# Reading a minibinder interface on an M10 metallopeptidase

The target, a peptidase M10 metallopeptidase domain-containing protein from Myxococcaceae, offers a groove of mixed chemistry. Histidines and a glutamate lie beside a strand with exposed backbone groups, and aromatic rings flank them. A binder must cover the greasy surfaces while supplying hydrogen-bond partners for the polar atoms it buries.

Target sequence: MRTLWNRTAAIAMVAALGGLTSPDAQACTRDDCGSGGLNACYNLTGWKWCGITYSGSQHWTSVNVYNHSSISQVPQSWTNLNSPPAAPGNTLYLNTDGSNHSNHDIDYWDANTSDTWWGYTTYPGGIGANNCINRGGAMIQFNLARVTADATWRLWLAEHETGHAVGLGHVCGCSQGRVMNPCTECSNPATLSGCDAQGLTALYP

Starting 71-residue minibinder: MVDIFDQKKAKKVVKEFSKIVAESKTKEELRAGLEKLAKDYPKDYVYAVMMMSSIPGMTEEVFEIAYEVLN

Computed backbone of the complex, before any changes:
């Protein structure tokens, strides 16, 4: 029996029909744009930032980012997600002017523990109505005891966790070079792929 | 609706999940460990941890098994 997680095609249209609502639970969610988990082009967590700003014929979802981490590649990760190379039509805006605003939607922190994880993302502010991430409510942790010193790998990790914080889930499979690929048998590219960009467009059309 | 705002619980689940992945020697041990974790915590919570944490040892086989157990 196939699960709803393997459904394909047209699902971005259903999510877009909801306007400011989250994607349909069966629509563009955990594996909806490809065959089962490992081969999906992208996966969605089911949660996203809501609250669209309109200006003339343009719109965007603004998300305030603020870095407390010593991982120096975090600002470049914002630049890279704001301008994904294969699908520039998404409307996510990571707002980097943190010096002048009191609300940080995504906060980046360091840990230093003997645990085995490299990084993770959570939503300590909770998930509200329509699967919207509550403002001020996302946190990324990097485990400095585990991360390597390699700048490209650190950029990948920052992009990967930022992808989680905006609603992208894991995919696995080496063939497509996705930033959202956590799998250790693949290279960890620091360049967003077309699949990463398609995921952002599905969340922020 | 998964409620993942409890940082103490999230930290604990990330630690336990990553330990299960690191210590399991067979796919049967991995599956059993994840099934137990999903009884100790809401399944959607453990799924969110799987989909939003970066850990060593997450091979395609490990990810597939975790996805099957937690989906």
């Amino acid at each position: 029996m196939r699960t709803l997680w393997n459904r394909t095609a047209a699902i971005a249209m259903v999510a877009a029909l909801g306007g400011l609502t989250s994607p349909d639970a069966q629509a563009c969610t955990r594996d909806d744009c490809g065959s089962g988990g490992l081969n999906a082009c992208y996966n969605l967590t089911g949660w996203k930032w809501c609250g669209i700003t309109y200006s003339g014929s343009q719109h965007w979802t603004s998300v305030n980012v603020y870095n407390h981490s010593s991982i120096s590649q975090v600002p470049q990760s914002w630049t890279n997600l704001n301008s994904p190379p294969a699908a520039p039509g998404n409307t996510l805006y990571l707002n980097t002017d943190g010096s002048n605003h009191s609300n940080h939607d995504i906060d980046y922190w360091d840990a230093n523990t003997s645990d085995t994880w490299w990084g993770y993302t959570t939503y300590p502010g909770g998930i509200g109505a329509n699967n919207c991430i509550n403002r001020g409510g996302a946190m990324i942790q990097f485990n400095l005891a585990r991360v390597t010193a390699d700048a490209t790998w650190r950029l990948w990790l920052a992009e990967h966790e930022t992808g989680h914080a905006v609603g992208l889930g894991h995919v696995c499979g080496c063939s497509q070079g996705r930033v959202m690929n956590p799998c250790t048998e693949c290279s960890n590219p620091a360049t967003l792929s077309g699949c990463d960009a398609q995921g952002l467009t599905a969340l922020y059309p | 609706m998964v409620d993942i705002f409890d940082q103490k619980k999230a930290k604990k689940v990330v630690k336990e999940f990553s330990k299960i992945v690191a210590e399991s020697k067979t796919k049967e041990e991995l599956r059993a460990g994840l099934e137990k974790l999903a009884k100790d915590y809401p399944k959607d919570y453990v799924y969110a941890v799987m989909m939003m944490s970066s850990i060593p040892g997450m091979t395609e086989e490990v990810f597939e098994i975790a996805y099957e157990v937690l989906n």

Every structure and outcome here is a computed prediction, with no laboratory measurement behind it. Mutations are always in the binder, and each mutant is made from, and compared with, the best design so far.

## 1. Q7->R, V14->M, S54->N

In the first helix, Q7 hydrogen-bonds to target T122, and V14 rests against target W117 and Y120. Loop residue S54 pairs its backbone with target W118 and G119 and hydrogen-bonds to H160 and E161. The predicted verdict on this mutant: strongly destabilizing for binding. No reliable pose emerges. Asparagine may crowd the serine's polar niche, but the three effects cannot be separated.

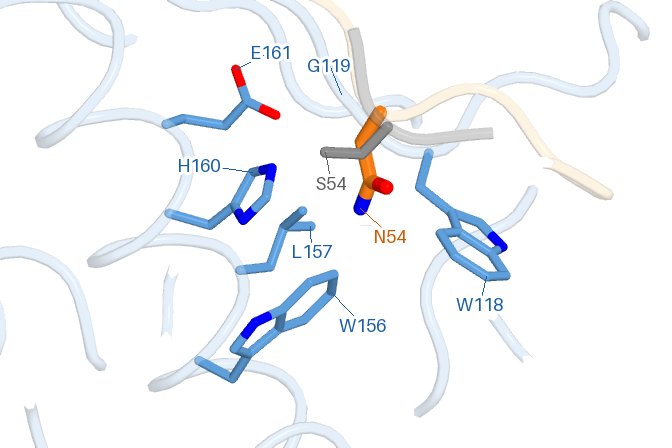
S54->N laid onto the earlier pose near target W118, H160 and E161, with the old side chain gray, the new one orange and target residues blue. Dashes in these pictures mark polar contacts in a single prediction; some don't hold up in repeat predictions, and the text doesn't count them.

## 2. M52->F

M52, in the third helix, lies among target T45, W47, Y123 and H164 and pairs its backbone with T121. Carrying M52->F, the binder is predicted to interact far more weakly than the best design so far. Phenylalanine reaches the same four residues, but the T121 pairing disappears, the pose shifts, and binder V14 and K15 lose contacts. A rigid ring probably pushes the backbone off the target strand.

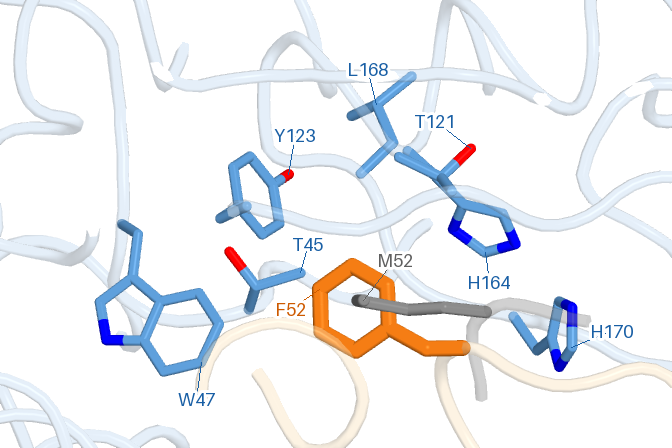
M52->F among target T45, W47, T121, Y123 and H164.

## 3. K15->R, Y47->W, P56->A

K15 forms a salt bridge with target D115, Y47 leans on target R30, and loop residue P56 covers target T116 and W118. This mutant's predicted affinity sinks far below that of the best design so far. Its placement is uncertain. Losing proline could loosen the loop, though the other mutations may also contribute.

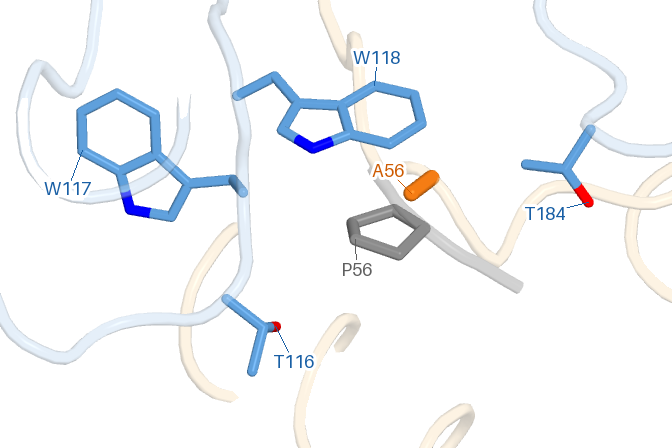
P56->A laid onto the earlier pose beside target T116, W117 and W118.

## 4. K15->E, Y47->R, F63->Y

K15 and Y47 face target D115 and R30, while F63, in the fourth helix, touches target L38, H170 and C172. Were the binder to take on these mutations, the expected result would be a large loss of binding. No dependable pose is found. Repulsion is plausible, since glutamate would face aspartate and arginine would face arginine, but different mutations at 15 and 47 also accompanied a large drop.

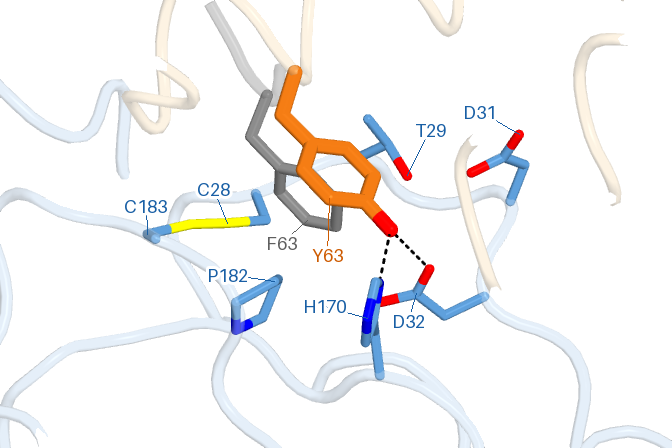
F63->Y near target H170, P182 and C183.

## 5. K11->E

K11, in the first helix, only grazes target Y120. The computed verdict: strongly stabilizing for binding. Glutamate also just brushes Y120, so its own contacts do not explain the gain. Elsewhere, binder Q7 gains a hydrogen bond to target Y120, M1 meets target W47, and D44 forms a salt bridge with target R30. Reversing a charge on this lysine-rich helix may help it settle. K11->E is carried forward.

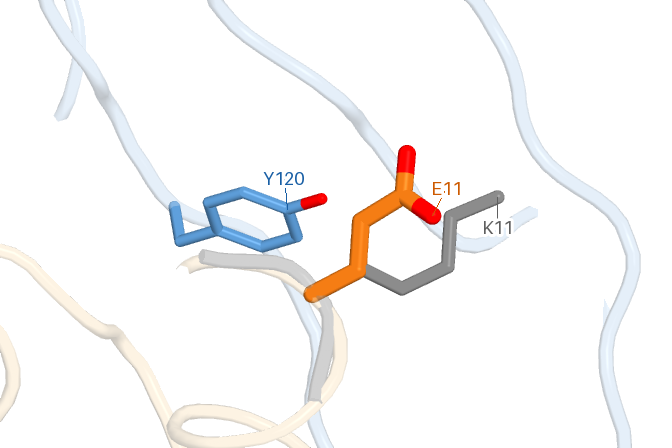
K11->E beside target Y120.

## 6. M51->Q, M52->T, Y67->N

M51 lies against target N43, G169 and H170. M52 sits between target aromatics and pairs with T121, and Y67 hydrogen-bonds to target D31 and touches L38. With these mutations, the modelled interaction is stronger than that of the best design so far.

Q51 hydrogen-bonds to target N43 and the H170 backbone. T52 keeps the strand pairing and adds a hydrogen bond to the backbone of target T121. N67 makes no lasting contact, and the binder's D44 salt bridge is lost. Polar side chains plausibly satisfy groups that methionine merely covered, although no single mutation can be credited. All three are carried forward.

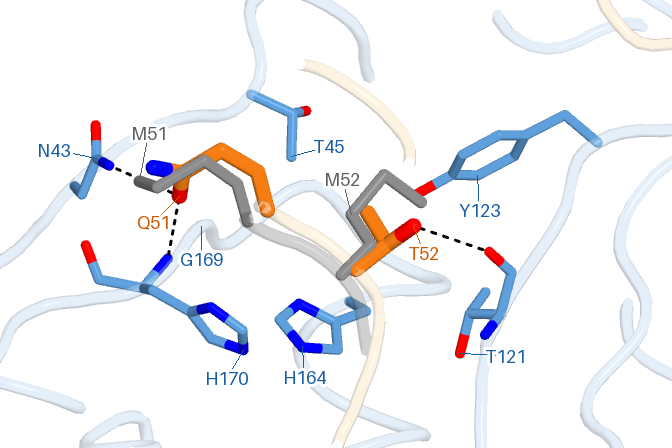
M51->Q and M52->T near target N43, T121, H164 and H170.

## 7. Q7->R, A10->V, E64->Y

Q7 hydrogen-bonds to target Y120 and T122 and touches M139. A10 rests on target T122, and E64 has no regular partner. Predicted affinity stays about level with the best design so far, which is retained. R7 keeps only the M139 contact, V10 extends to target Y120, and Y64 skims target L38. Added packing may offset the lost hydrogen bonds.

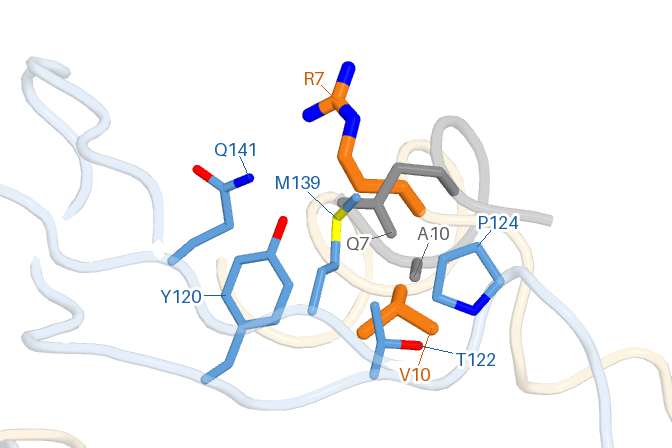
Q7->R and A10->V near target Y120, T122 and M139.

## 8. Y47->F

Binder Y47, in the third helix, now has no persistent target contact. Were it to become phenylalanine, the expected result would be essentially no change in binding. F47 leans on target R30, while binder A48 loses touch with target W47. The hydroxyl appears dispensable, and the mutation is not kept.

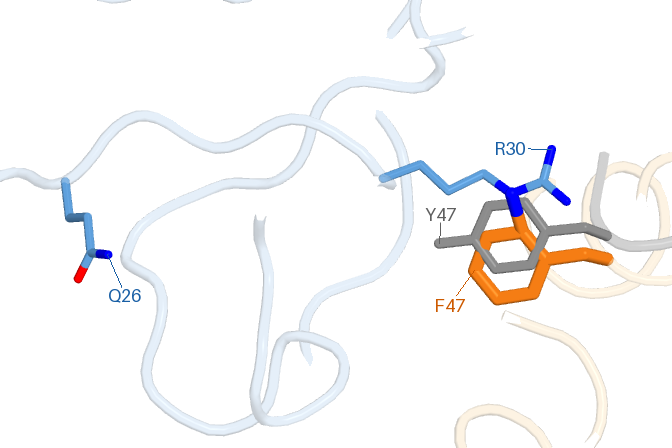
Y47->F near target Q26 and R30.

## 9. T52->H, S53->W, S54->L

These consecutive residues line the groove, hydrogen-bonding to target T121, H170 and the W118, G119, H160 and E161 cluster, respectively. The predicted verdict: strongly destabilizing for binding. H52 reaches target Y123, W53 covers Y120, and L54 meets W156 and P182. Yet the backbone pairing with the target strand is gone, as are the bonds from position 54 to H160 and E161. Extra bulk seems a poor trade for that network.

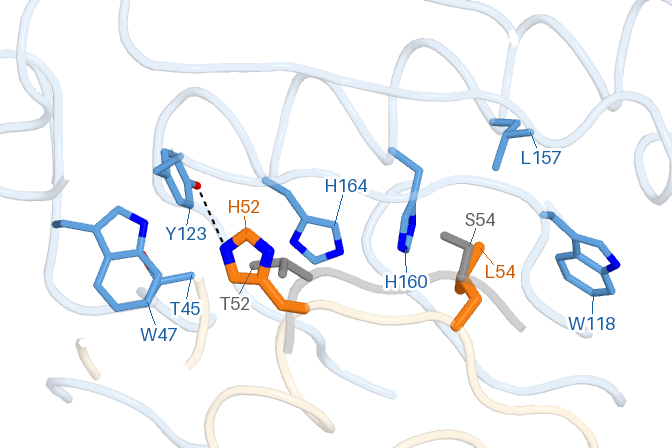
T52->H and S54->L among target W118, Y123, H160 and H164.

## 10. F5->Y

F5, in the opening loop, lies against target Y123 and I127. Carrying F5->Y, the binder forms a predicted interaction that roughly matches the best design so far. Tyrosine hydrogen-bonds to the backbone of target Y123 but leaves I127, and binder Q7 loses its bond to target Y120. These changes may cancel, and F5 stays.

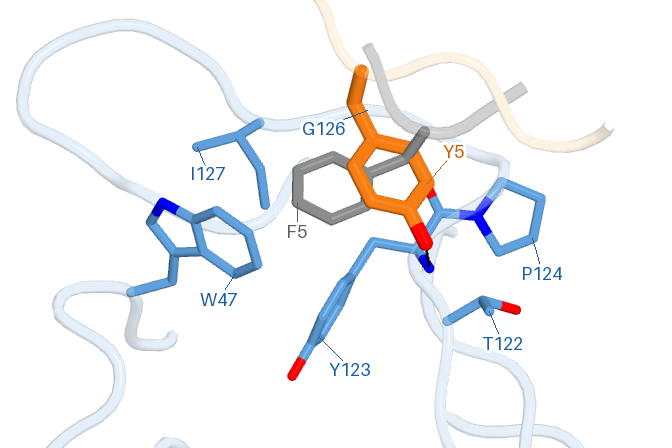
F5->Y near target T122, Y123 and I127.

## 11. M1->W, D3->Y, Q51->L

M1 and D3 have no consistent target partners, whereas Q51 hydrogen-bonds to target N43, H164 and H170. Computed affinity falls far below the best design so far, and the pose is unresolved. Leucine cannot form side-chain hydrogen bonds, but methionine was accommodated here, so its branched shape or the two new aromatics may matter too.

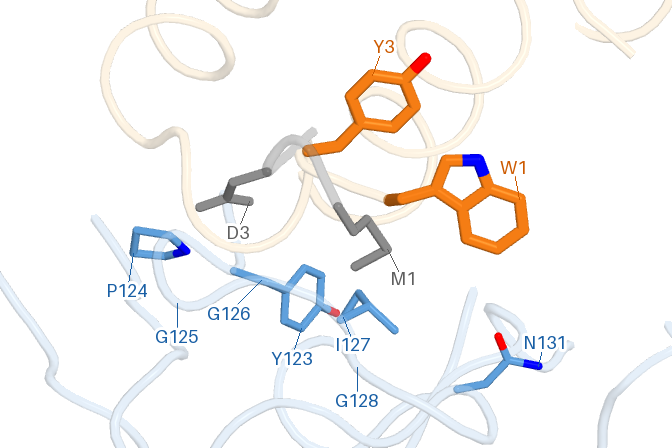
M1->W and D3->Y laid onto the earlier pose near target Y123, P124 and I127.

## 12. M50->N

M50, in the third helix, hydrogen-bonds to target H170 through its backbone. Were the binder to take on M50->N, the predicted result would be a large loss of binding. No trustworthy pose remains. The contacts do not explain this, since asparagine has the same backbone. Methionine may support the binder's own fold, and asparagine is a poorer helix former.

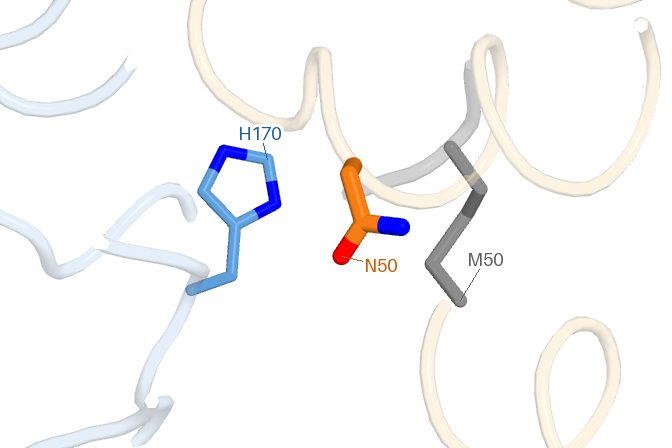
M50->N laid onto the earlier pose beside target H170.

## 13. E11->A, S54->R, F63->W

E11 brushes target Y120, S54 bonds to target H160 and E161, and F63 nestles against target H170, C172, P182 and C183. The modelled verdict: strongly destabilizing for binding. The binder cannot be placed reliably. Arginine and tryptophan may overfill their sites, and the helpful glutamate is removed as well, so the cause is ambiguous.

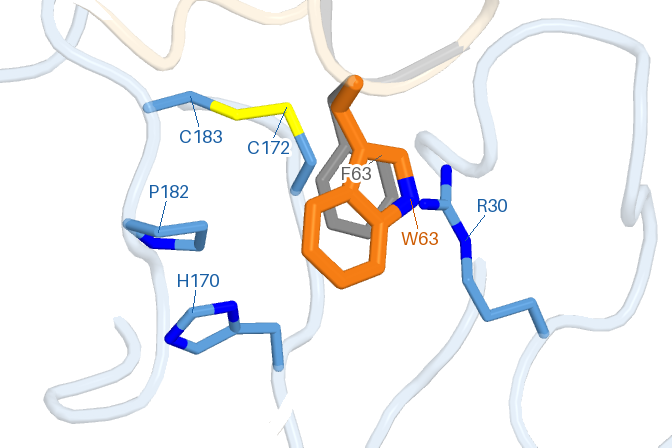
F63->W laid onto the earlier pose near target H170, C172, P182 and C183.

## 14. M1->R, S18->E, M50->K

M1 has no stable partner. S18, in the first helix, hydrogen-bonds to target T116 and touches W117, and the M50 backbone bonds to target H170. With these mutations, the predicted interaction is far weaker than that of the best design so far, with no settled pose. This fits a need for a nonpolar residue at 50, though glutamate at 18 could also be disruptive.

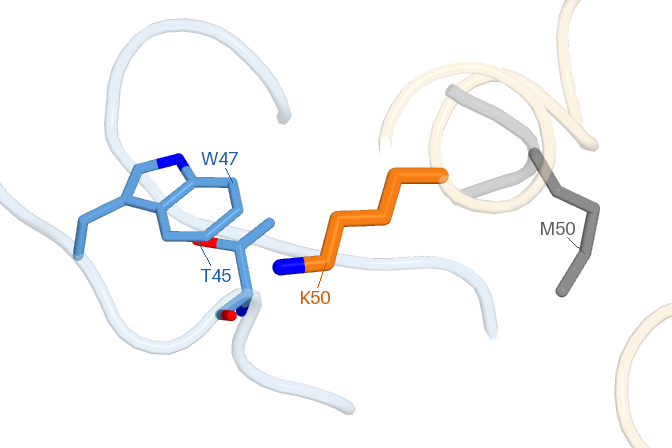
M50->K laid onto the earlier pose near target T45 and W47.

## 15. D3->L, M58->L, T59->K

D3 makes no regular contact. In the loop before the fourth helix, M58 covers target P182 and pairs its backbone with T184, while T59 touches target E185. Expected affinity drops far below the best design so far. No clear pose shows why. Placing lysine near a target glutamate is apparently not enough to compensate for whatever is disturbed.

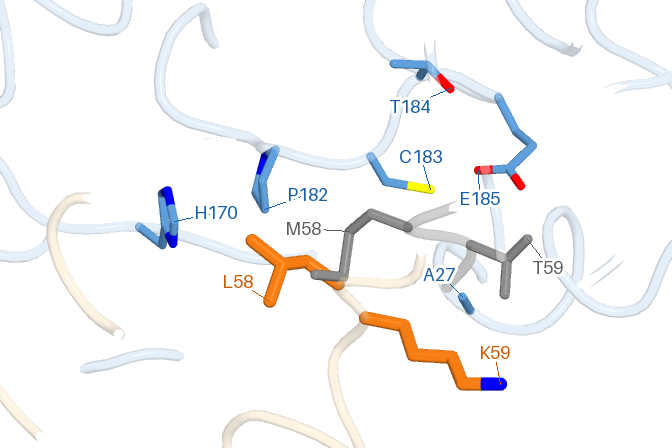
M58->L and T59->K near target P182, T184 and E185.

## 16. A10->V, A48->Q, F63->P

A10 touches target T122, A48 in the third helix touches target W47, and F63 covers the patch around target C172. Were the binder to adopt all three mutations, the predicted result would be a loss of binding. V10 makes only glancing contact, and Q48 gains hydrogen bonds to target T122 and Y123. P63 meets target C33 and C172 but abandons H170, P182 and C183. Proline is a likely liability, since it covers less surface and can disrupt a helix.

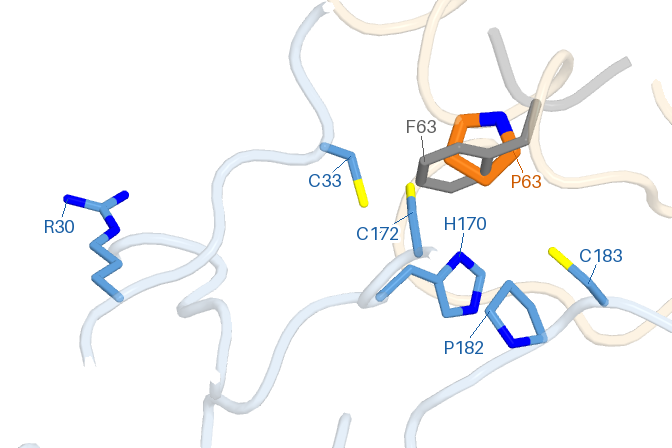
F63->P near target C33, H170, C172 and P182.

## 17. V14->M, P56->L, G57->T

V14 rests on target W117 and Y120, P56 covers target T116 and W118, and neighboring G57 skims target T184. The computed verdict: strongly destabilizing for binding. M14 and T57 keep the same partners, and L56 adds contacts with target W117 and R146 and a backbone bond to T116. However, binder K15 loses its salt bridge to target D115. Replacing both proline and glycine may strain the loop despite the added contacts.

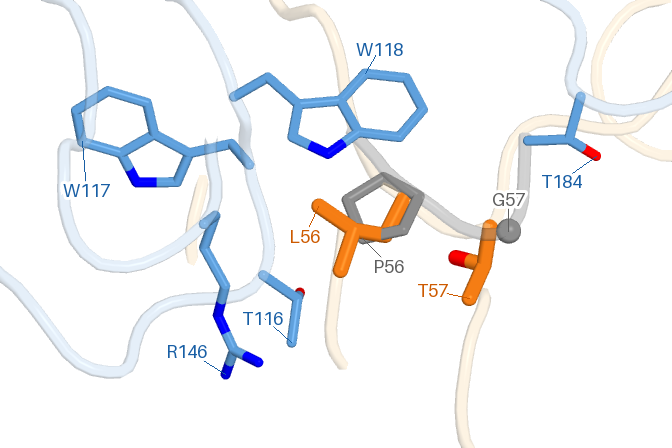
P56->L and G57->T near target T116, W118, R146 and T184.

## 18. S53->A

Loop residue S53 hydrogen-bonds to target H170 through its backbone. Carrying S53->A, the binder is predicted to interact about as well as the best design so far. Alanine only brushes target G119, Y120 and H170, and binder Q7 loses contacts. The serine hydroxyl seems to contribute little, and S53 stays.

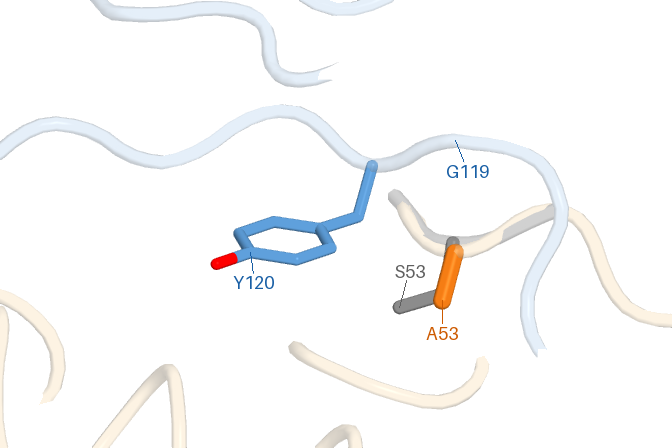
S53->A beside target G119 and Y120.

## What the target wants from a binder

The best design overall is mutant 6, combining K11->E, M51->Q, M52->T and Y67->N. It is predicted to bind far better than the starting design, with a confidently modelled interface.

Final sequence: MVDIFDQKKAEKVVKEFSKIVAESKTKEELRAGLEKLAKDYPKDYVYAVMQTSSIPGMTEEVFEIANEVLN

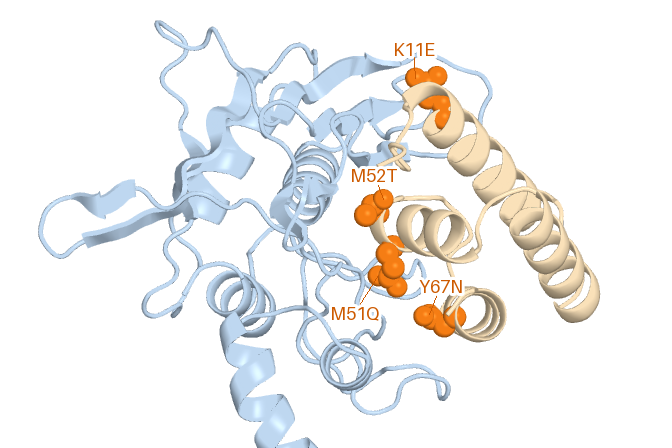
The final complex, with the target pale blue, the binder pale orange and side chains that differ from the start as orange spheres.

The predictions favor a binder whose residues 50 to 54 lie close in the groove, pairing backbone with target W118, G119 and T121 and bonding to the histidines. They favor methionine at 50, glutamine at 51, a compact threonine at 52, a small residue at 53, and serine at 54 facing target H160 and E161.

Around that core, the favored design keeps P56, G57 and M58 in the loop and phenylalanine at 63 against target H170, C172 and P182. Its first helix presents V14 to target W117 and Y120, K15 to D115 and S18 to T116. Glutamate at 11 gives the clearest predicted gain from one mutation, while positions 5 and 47 accept either phenylalanine or tyrosine.

The predictions argue against rings at 52 and asparagine at 50. They also caution against larger residues at 53 and 54 and against replacing P56 or F63, although that evidence comes only from combined mutations. Added contacts do not appear to pay when they cost the backbone pairing in the groove.